Student: The target is a bacterial YdhG-like domain-containing protein: MSETNQCESLEAYFNAQPEKTKQALLKLKECNLEVIPNTTELFNYNIPAYTLVEEGKREQQIMIAGYENHVGFYPNSTTIEKFKTELNGNKTGKGTVQFPLDKPLPKELIIKMIKFRLELLNTTKT

The starting nanobody, numbered sequentially along its chain, is: QVKLQESGGGLVQPGGSLRLSCASSVPVSSLIRIGWYRQAPGKQRELVAGIGGGGATNYADSVKGRFTISRDDAKNTVFLQMNSLTTEDTAVYYCNADIFGDGDLQSYWGQGTQVTVSS

Folding the sequences together gives this model.
């Protein structure tokens, strides 16, 4: 998929969301952009993805998705396990957490999770 | 595991309409997306239409304005209304769904249903 096609697909994806979902997804996108230096926004697997390292493959990406009543955040299974206590009020699965649209996004927690994911990759590469 | 069952294919004249159905073994609202791909003989499989868990839709340029994807959450079913059909729409249509499960993205496919547009 060319850069132009990915850009158009991403714009279409966000614009097609219900308004509350779109607003929450954009905030979640901002958290990734704030934390991950030089991240690339991709439209992989029909959802937005953010590379954790240059040219990062799927396992080196964070994904987000829109649903009718929540947004999905997919930082990986190790990150979900690390923050299990802090995520106790949220629906989680292996590598997944849901943030309901009727509550504010926990920006500070999300940023901590993204930072942890980055640190994990840097430690593994060292 | 997600099981997908297509129905509604058949033979139709140019200018006619068909409605495809895809029944999902899990709630459609729990899927990242569910939709339709098609493959004509000798051609690559291509996206036709998709609908996300939040209701966001996307369409191939070749079908915009003619095809409409929709979902019925109570029946765990997705529909593709195909209007103004041409012979170029002749293909096997596959239901496809993506879900984040067991720590990773997973993709599931139905068996396909034949759509033939012929005078």
């Amino acid at each position: 998929m060319s850069e132009t096609n990915q850009c158009e697909s991403l714009e279409a994806y966000f614009n097609a969301q219900p308004e509350k979902t779109k607003q929450a997804l954009l905030k979640l996108k901002e958290c990734n952009l704030e934390v991950i230096p030089n991240t690339t926004e991709l439209f992989n697997y029909n959802i937005p993805a953010y590379t954790l390292v240059e040219e990062g493959k799927r396992e080196q990406q964070i994904m987000i998705a829109g649903y009718e009543n929540h947004v999905g955040f997919y930082p990986n299974s190790t990150t979900i396990e690390k923050f299990k206590t802090e995520l106790n009020g949220n629906k989680t699965g292996k590598g997944t957490v849901q943030f309901p649209l009727d509550k504010p996004l926990p920006k500070e927690l999300i940023i901590k999770m993204i930072k942890f994911r980055l640190e994990l990759l840097n430690t593994t590469k060292t | 595991q997600v099981k997908l069952q297509e129905s509604g294919g058949g033979l139709v004249q140019p200018g006619g309409s068909l409605r495809l159905s895809c029944a999902s073994s899990v709630p459609v609202s729990s899927l990242i997306r569910i939709g339709w791909y098609r493959q004509a003989p000798g051609k690559q499989r291509e996206l036709v239409a998709g609908i996300g868990g939040g209701g966001a839709t996307n369409y191939a340029d070749s079908v915009k304005g003619r095809f409409t994807i929709s979902r019925d959450d109570a029946k765990n079913t997705v529909f593709l209304q195909m209007n103004s059909l041409t012979t170029e729409d002749t293909a096997v249509y596959y239901c496809n769904a993506d879900i984040f499960g067991d720590g990773d993205l997973q993709s599931y496919w139905g068996q396909g249903t034949q759509v033939t547009v012929s005078s």

Tutor: All structures and binding outcomes here are computed, not measured.

Student: The first candidate mutates binder Leu31 to Trp. The leucine only grazes target Tyr67.

Tutor: Computed binding goes down, and no reliable pose emerges. The contacts don't explain why. The starting sequence remains the working design.

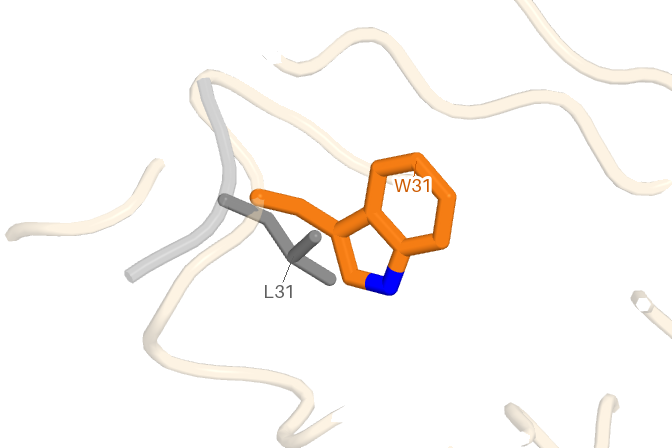
Leu31 to Trp, with no target residue near enough to draw; close-ups show old side chains gray, new ones orange and target residues blue. Each close-up shows one of several predicted models, with close polar atoms joined by dashes; some don't hold up in repeat predictions, and the text doesn't count them.

Student: What about Ala56 to Val, Phe100 to Thr and Leu105 to Met together? Ala56 touches target Ala16 and Gln17; Phe100 touches Tyr74, Gly95 and Thr96; Leu105 touches Tyr45 and Met63.

Tutor: That is predicted to be very damaging, leaving the placement uncertain. Three packing sites change at once, so none can take the blame alone.

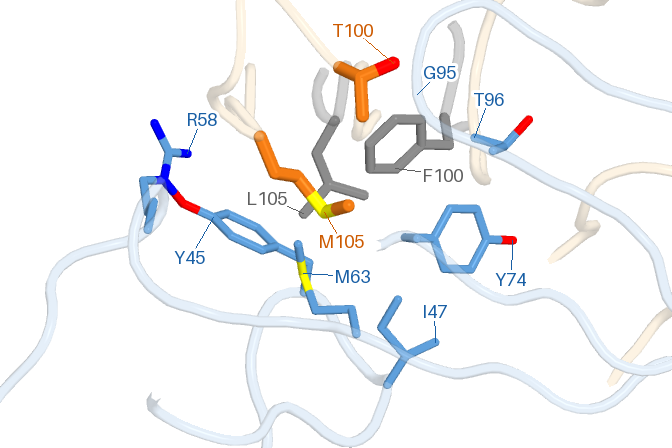
Leu105 to Met and Phe100 to Thr, with target Tyr45, Met63, Tyr74 and Thr96.

Student: And Leu31 to Trp with Gly54 to Leu and Gly103 to Trp? Leu31 grazes target Tyr67, Gly54 brushes Pro18 and Gly66 through Glu68, and Gly103 makes a backbone hydrogen bond with Lys94.

Tutor: Expect a much weaker binder, with no dependable pose. Bulk replacing the glycines may crowd these close approaches, but the effects can't be separated.

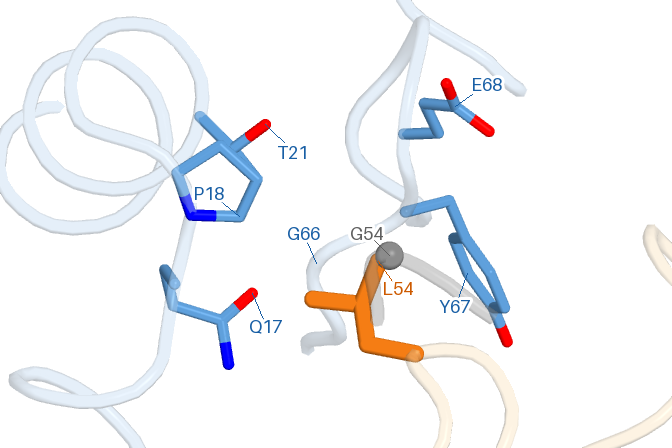
Gly54 to Leu, with target Pro18, Gly66, Tyr67 and Glu68.

Student: Binder Asp98, in CDR3, hydrogen-bonds to target Asn46. What does Asp98 to Asn do?

Tutor: It is predicted to strengthen binding and enters the working design. Asn98 keeps that bond, packs against target Tyr45 and hydrogen-bonds to its backbone; binder Ser107 also reaches Tyr45. The amide can donate a hydrogen bond, unlike the carboxylate, which probably helps.

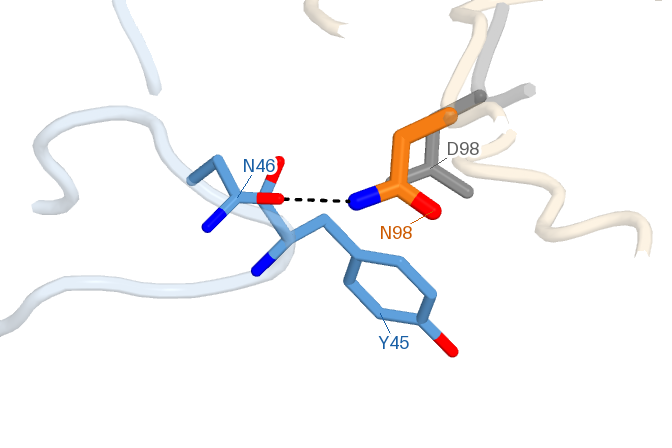
Asp98 to Asn, with target Tyr45 and Asn46.

Student: Next is Leu105 to Ser. The leucine rests against target Tyr45, Arg58 and Met63.

Tutor: Computed binding falls sharply, and no trustworthy pose remains. Serine is probably too small and polar to cover this largely hydrophobic patch.

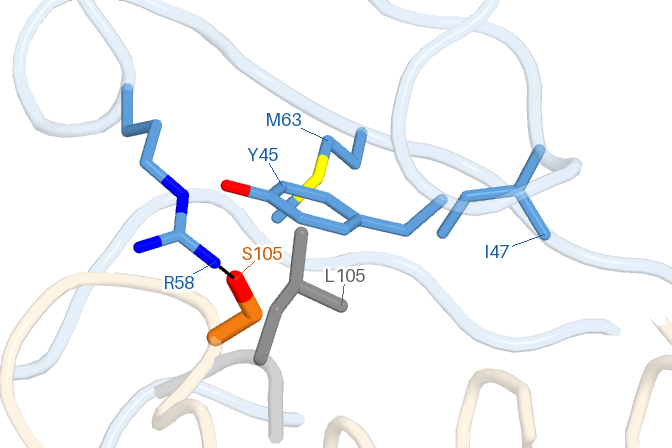
Leu105 to Ser, with target Tyr45, Ile47, Arg58 and Met63.

Student: And Phe100 to Gly, where the ring lies on target Tyr74, Gly95 and Thr96?

Tutor: That is predicted to be very harmful. The complex has no convincing arrangement, plausibly because glycine removes a broad packing surface and loosens CDR3.

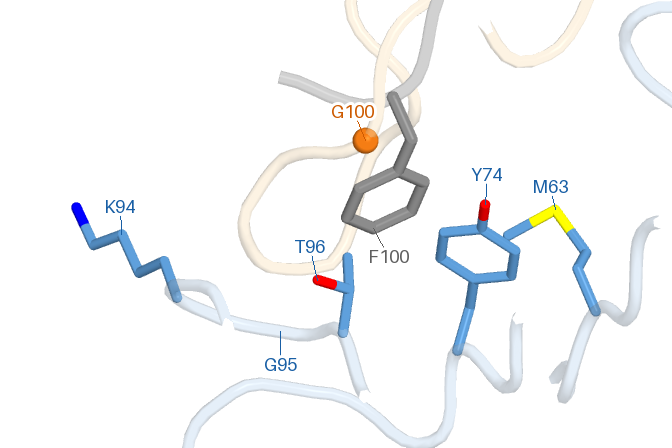
Phe100 to Gly, with target Met63, Tyr74, Gly95 and Thr96.

Student: Binder Gly52, in CDR2, has no consistent target contact. How does Gly52 to Leu fare?

Tutor: It is expected to be a much stronger binder and becomes the working design. Leu52 packs against target Tyr13, likely burying previously unused hydrophobic surface. Binder Ile32 gains target Asn46, Phe100 gains Met63, and Gly53 makes a backbone hydrogen bond with Glu68, while Ala56 loses Gln17.

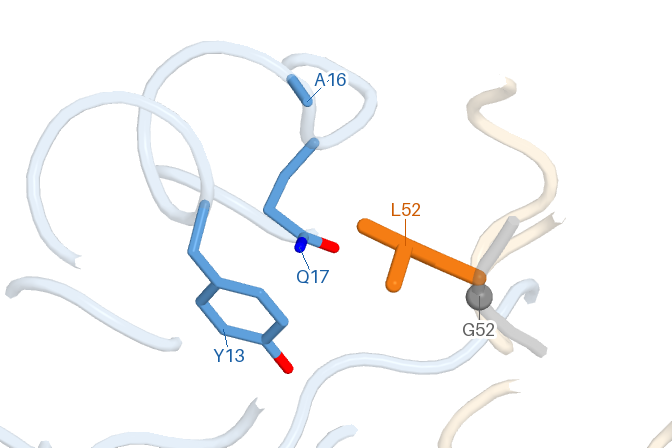
Gly52 to Leu, with target Tyr13, Ala16 and Gln17.

Student: What about Leu105 to Pro? The leucine now touches target Asn44, Tyr45, Ile47, Arg58 and Met63, and its backbone hydrogen-bonds to Arg58.

Tutor: Proline is predicted to be advantageous and is carried forward. It loses Asn44 and Ile47 but keeps the rest. Unlike serine, it offers a nonpolar ring, which may also stiffen the loop in a suitable shape.

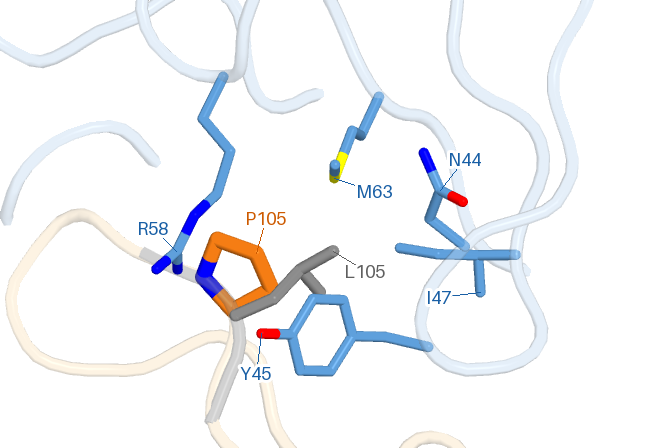
Leu105 to Pro, with target Tyr45, Arg58 and Met63.

Student: Binder Arg33, in CDR1, packs against target Asn46. And Arg33 to Ser?

Tutor: It is predicted to be tolerated, without gain, so arginine stays. Ser33 still touches Asn46. Binder Asn98 loses its hydrogen bond to Asn46, while Ile34, Leu47 and Ile51 reach target Gln6, perhaps compensating.

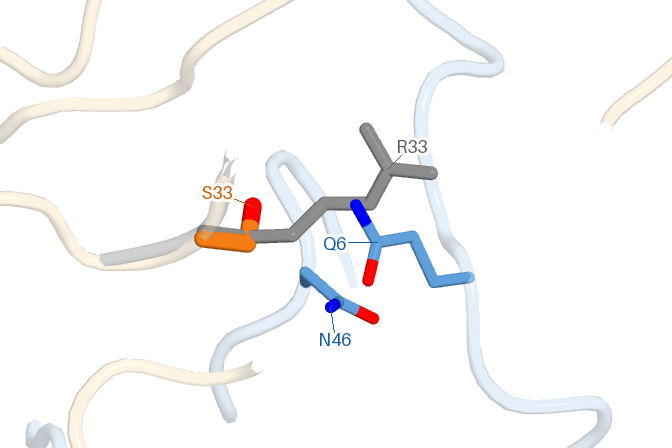
Arg33 to Ser, with target Gln6 and Asn46.

Student: Now Gly54 to Arg, where the glycine skims target Pro18, Gly66, Tyr67 and Glu68.

Tutor: This is predicted to weaken binding greatly, and the pose becomes unreliable. Despite the nearby glutamate, there is probably too little room for arginine.

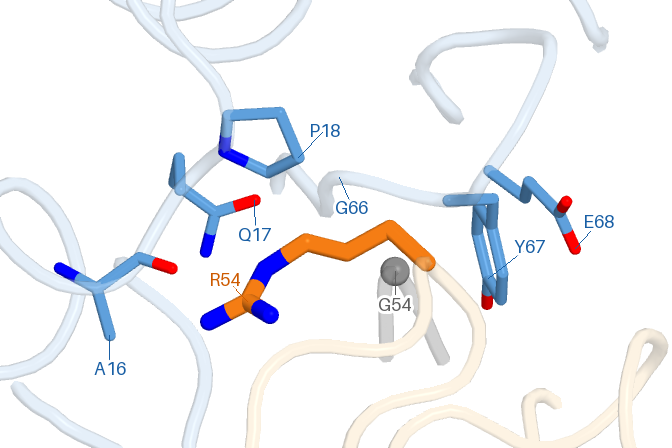
Gly54 to Arg, with target Pro18, Gly66, Tyr67 and Glu68.

Student: What about Asn98 to Val? The asparagine packs on target Tyr45 and hydrogen-bonds to its backbone and to Asn46.

Tutor: Computed binding drops steeply. Val98 holds no lasting contact, and the nanobody shifts toward target Thr4 and Gln6, with binder Ile32 leaving Asn46 and Ser107 leaving Tyr45. Valine's side chain cannot hydrogen-bond, which likely removes an anchor.

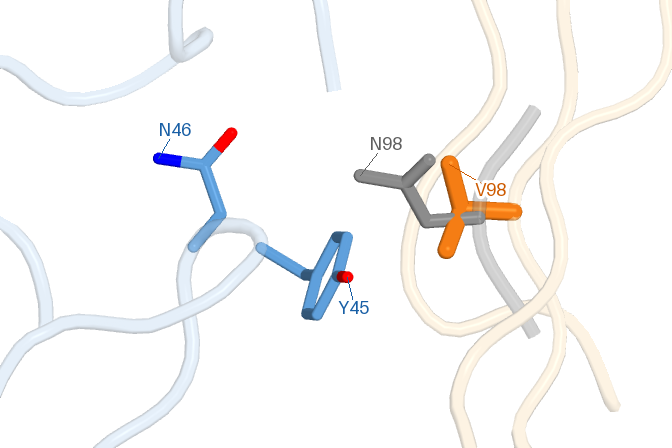
Asn98 to Val, with target Tyr45 and Asn46.

Student: Consider Arg33 to His, Gly54 to Arg and Asp104 to Glu. Arg33 touches target Asn46, Gly54 skims Pro18 and Gly66 through Glu68, and Asp104 forms a salt bridge with Arg58.

Tutor: Together they are predicted to be very damaging. His33 keeps Asn46; Glu104 keeps the bridge but nears target Glu59, a like charge. Arg54 contacts Pro18, Tyr67 and Glu68, yet the pose shifts and binder Arg71 loses its salt bridge to Glu68. Arg54 is the likeliest cause, given its effect alone.

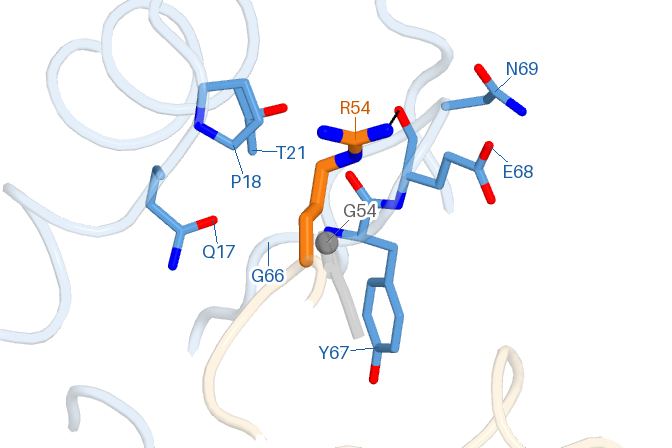
Gly54 to Arg, with target Pro18, Tyr67 and Glu68.

Student: And Asp104 to Tyr, at that salt bridge with target Arg58?

Tutor: It is predicted to be harmless but no improvement, so aspartate stays. Tyr104 packs against Arg58, suggesting that an aromatic contact can substitute for the charge pair.

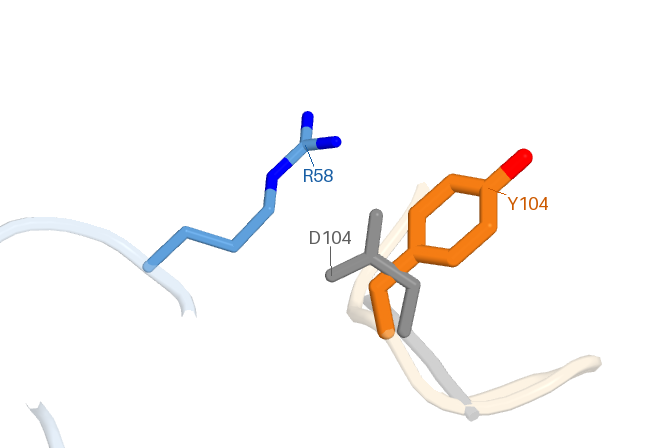
Asp104 to Tyr, with target Arg58.

Student: What about Ile34 to Thr, Gly54 to Ser and Gly55 to Arg? Only Gly54 has any regular contact, lightly touching target Pro18 and Gly66 through Glu68.

Tutor: Computed binding goes up, and all three join the working design. Ser54 hydrogen-bonds to target Gln17 and packs against Pro18 and Tyr67. Arg55 forms a salt bridge with Glu68, and Arg33 gains a hydrogen bond to Asn46. Thr34 makes no stable contact. Serine may fit where arginine couldn't, but no mutation can be credited individually.

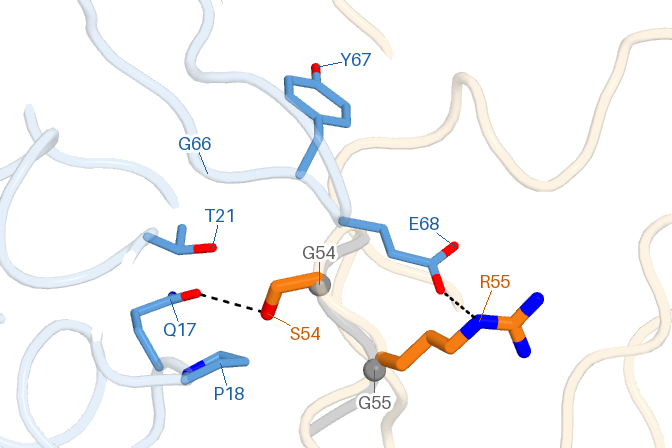
Gly54 to Ser and Gly55 to Arg, with target Gln17, Pro18, Tyr67 and Glu68.

Student: And Arg33 to His alone? The arginine now packs on and hydrogen-bonds to target Asn46, and forms a salt bridge with Glu8.

Tutor: Computed binding is about unchanged, so arginine stays. His33 keeps both Asn46 interactions, and the lost bridge appears dispensable.

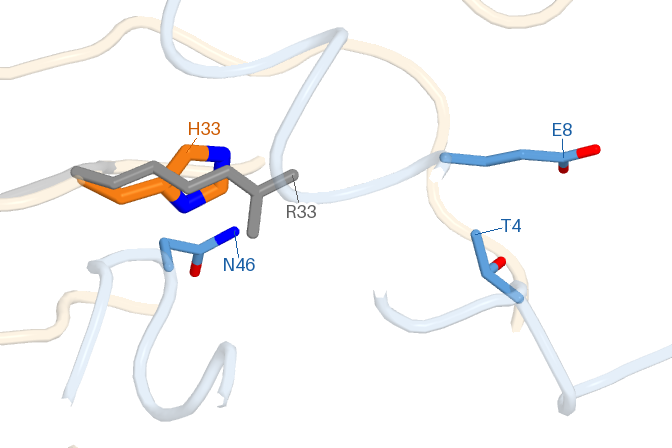
Arg33 to His, with target Thr4, Glu8 and Asn46.

Student: Which design is best overall?

Tutor: The one carrying Thr34, Leu52, Ser54, Arg55, Asn98 and Pro105. It has a confidently modelled interface and is expected to be a much stronger binder than the start: QVKLQESGGGLVQPGGSLRLSCASSVPVSSLIRTGWYRQAPGKQRELVAGILGSRATNYADSVKGRFTISRDDAKNTVFLQMNSLTTEDTAVYYCNANIFGDGDPQSYWGQGTQVTVSS

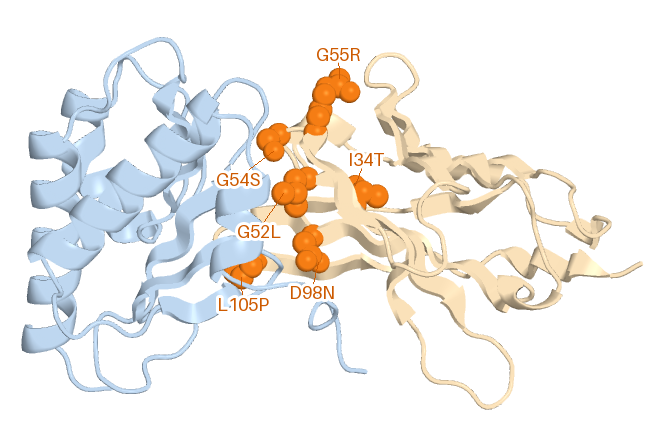
The final complex, target pale blue and binder pale orange, with side chains that differ from the start as orange spheres.

Student: So what does this target want from a binder?

Tutor: The predictions favor three nonpolar anchors: Leu52 against target Tyr13, Phe100 against Met63, Tyr74 and Thr96, and Pro105 against Tyr45 and Met63. At binder position 98, they prefer an amide that hydrogen-bonds to target Asn46 and the Tyr45 backbone.

Small, polar Ser54 beside target Gln17 and Arg55 facing Glu68 are favored too, though only as a package with Thr34. Binder positions 33 and 104 are more forgiving, and their salt bridges seem optional.

The predictions argue against tryptophan at binder position 31, a bulky residue such as arginine at 54, valine at 98, stripping the ring from 100, and a small polar side chain at 105.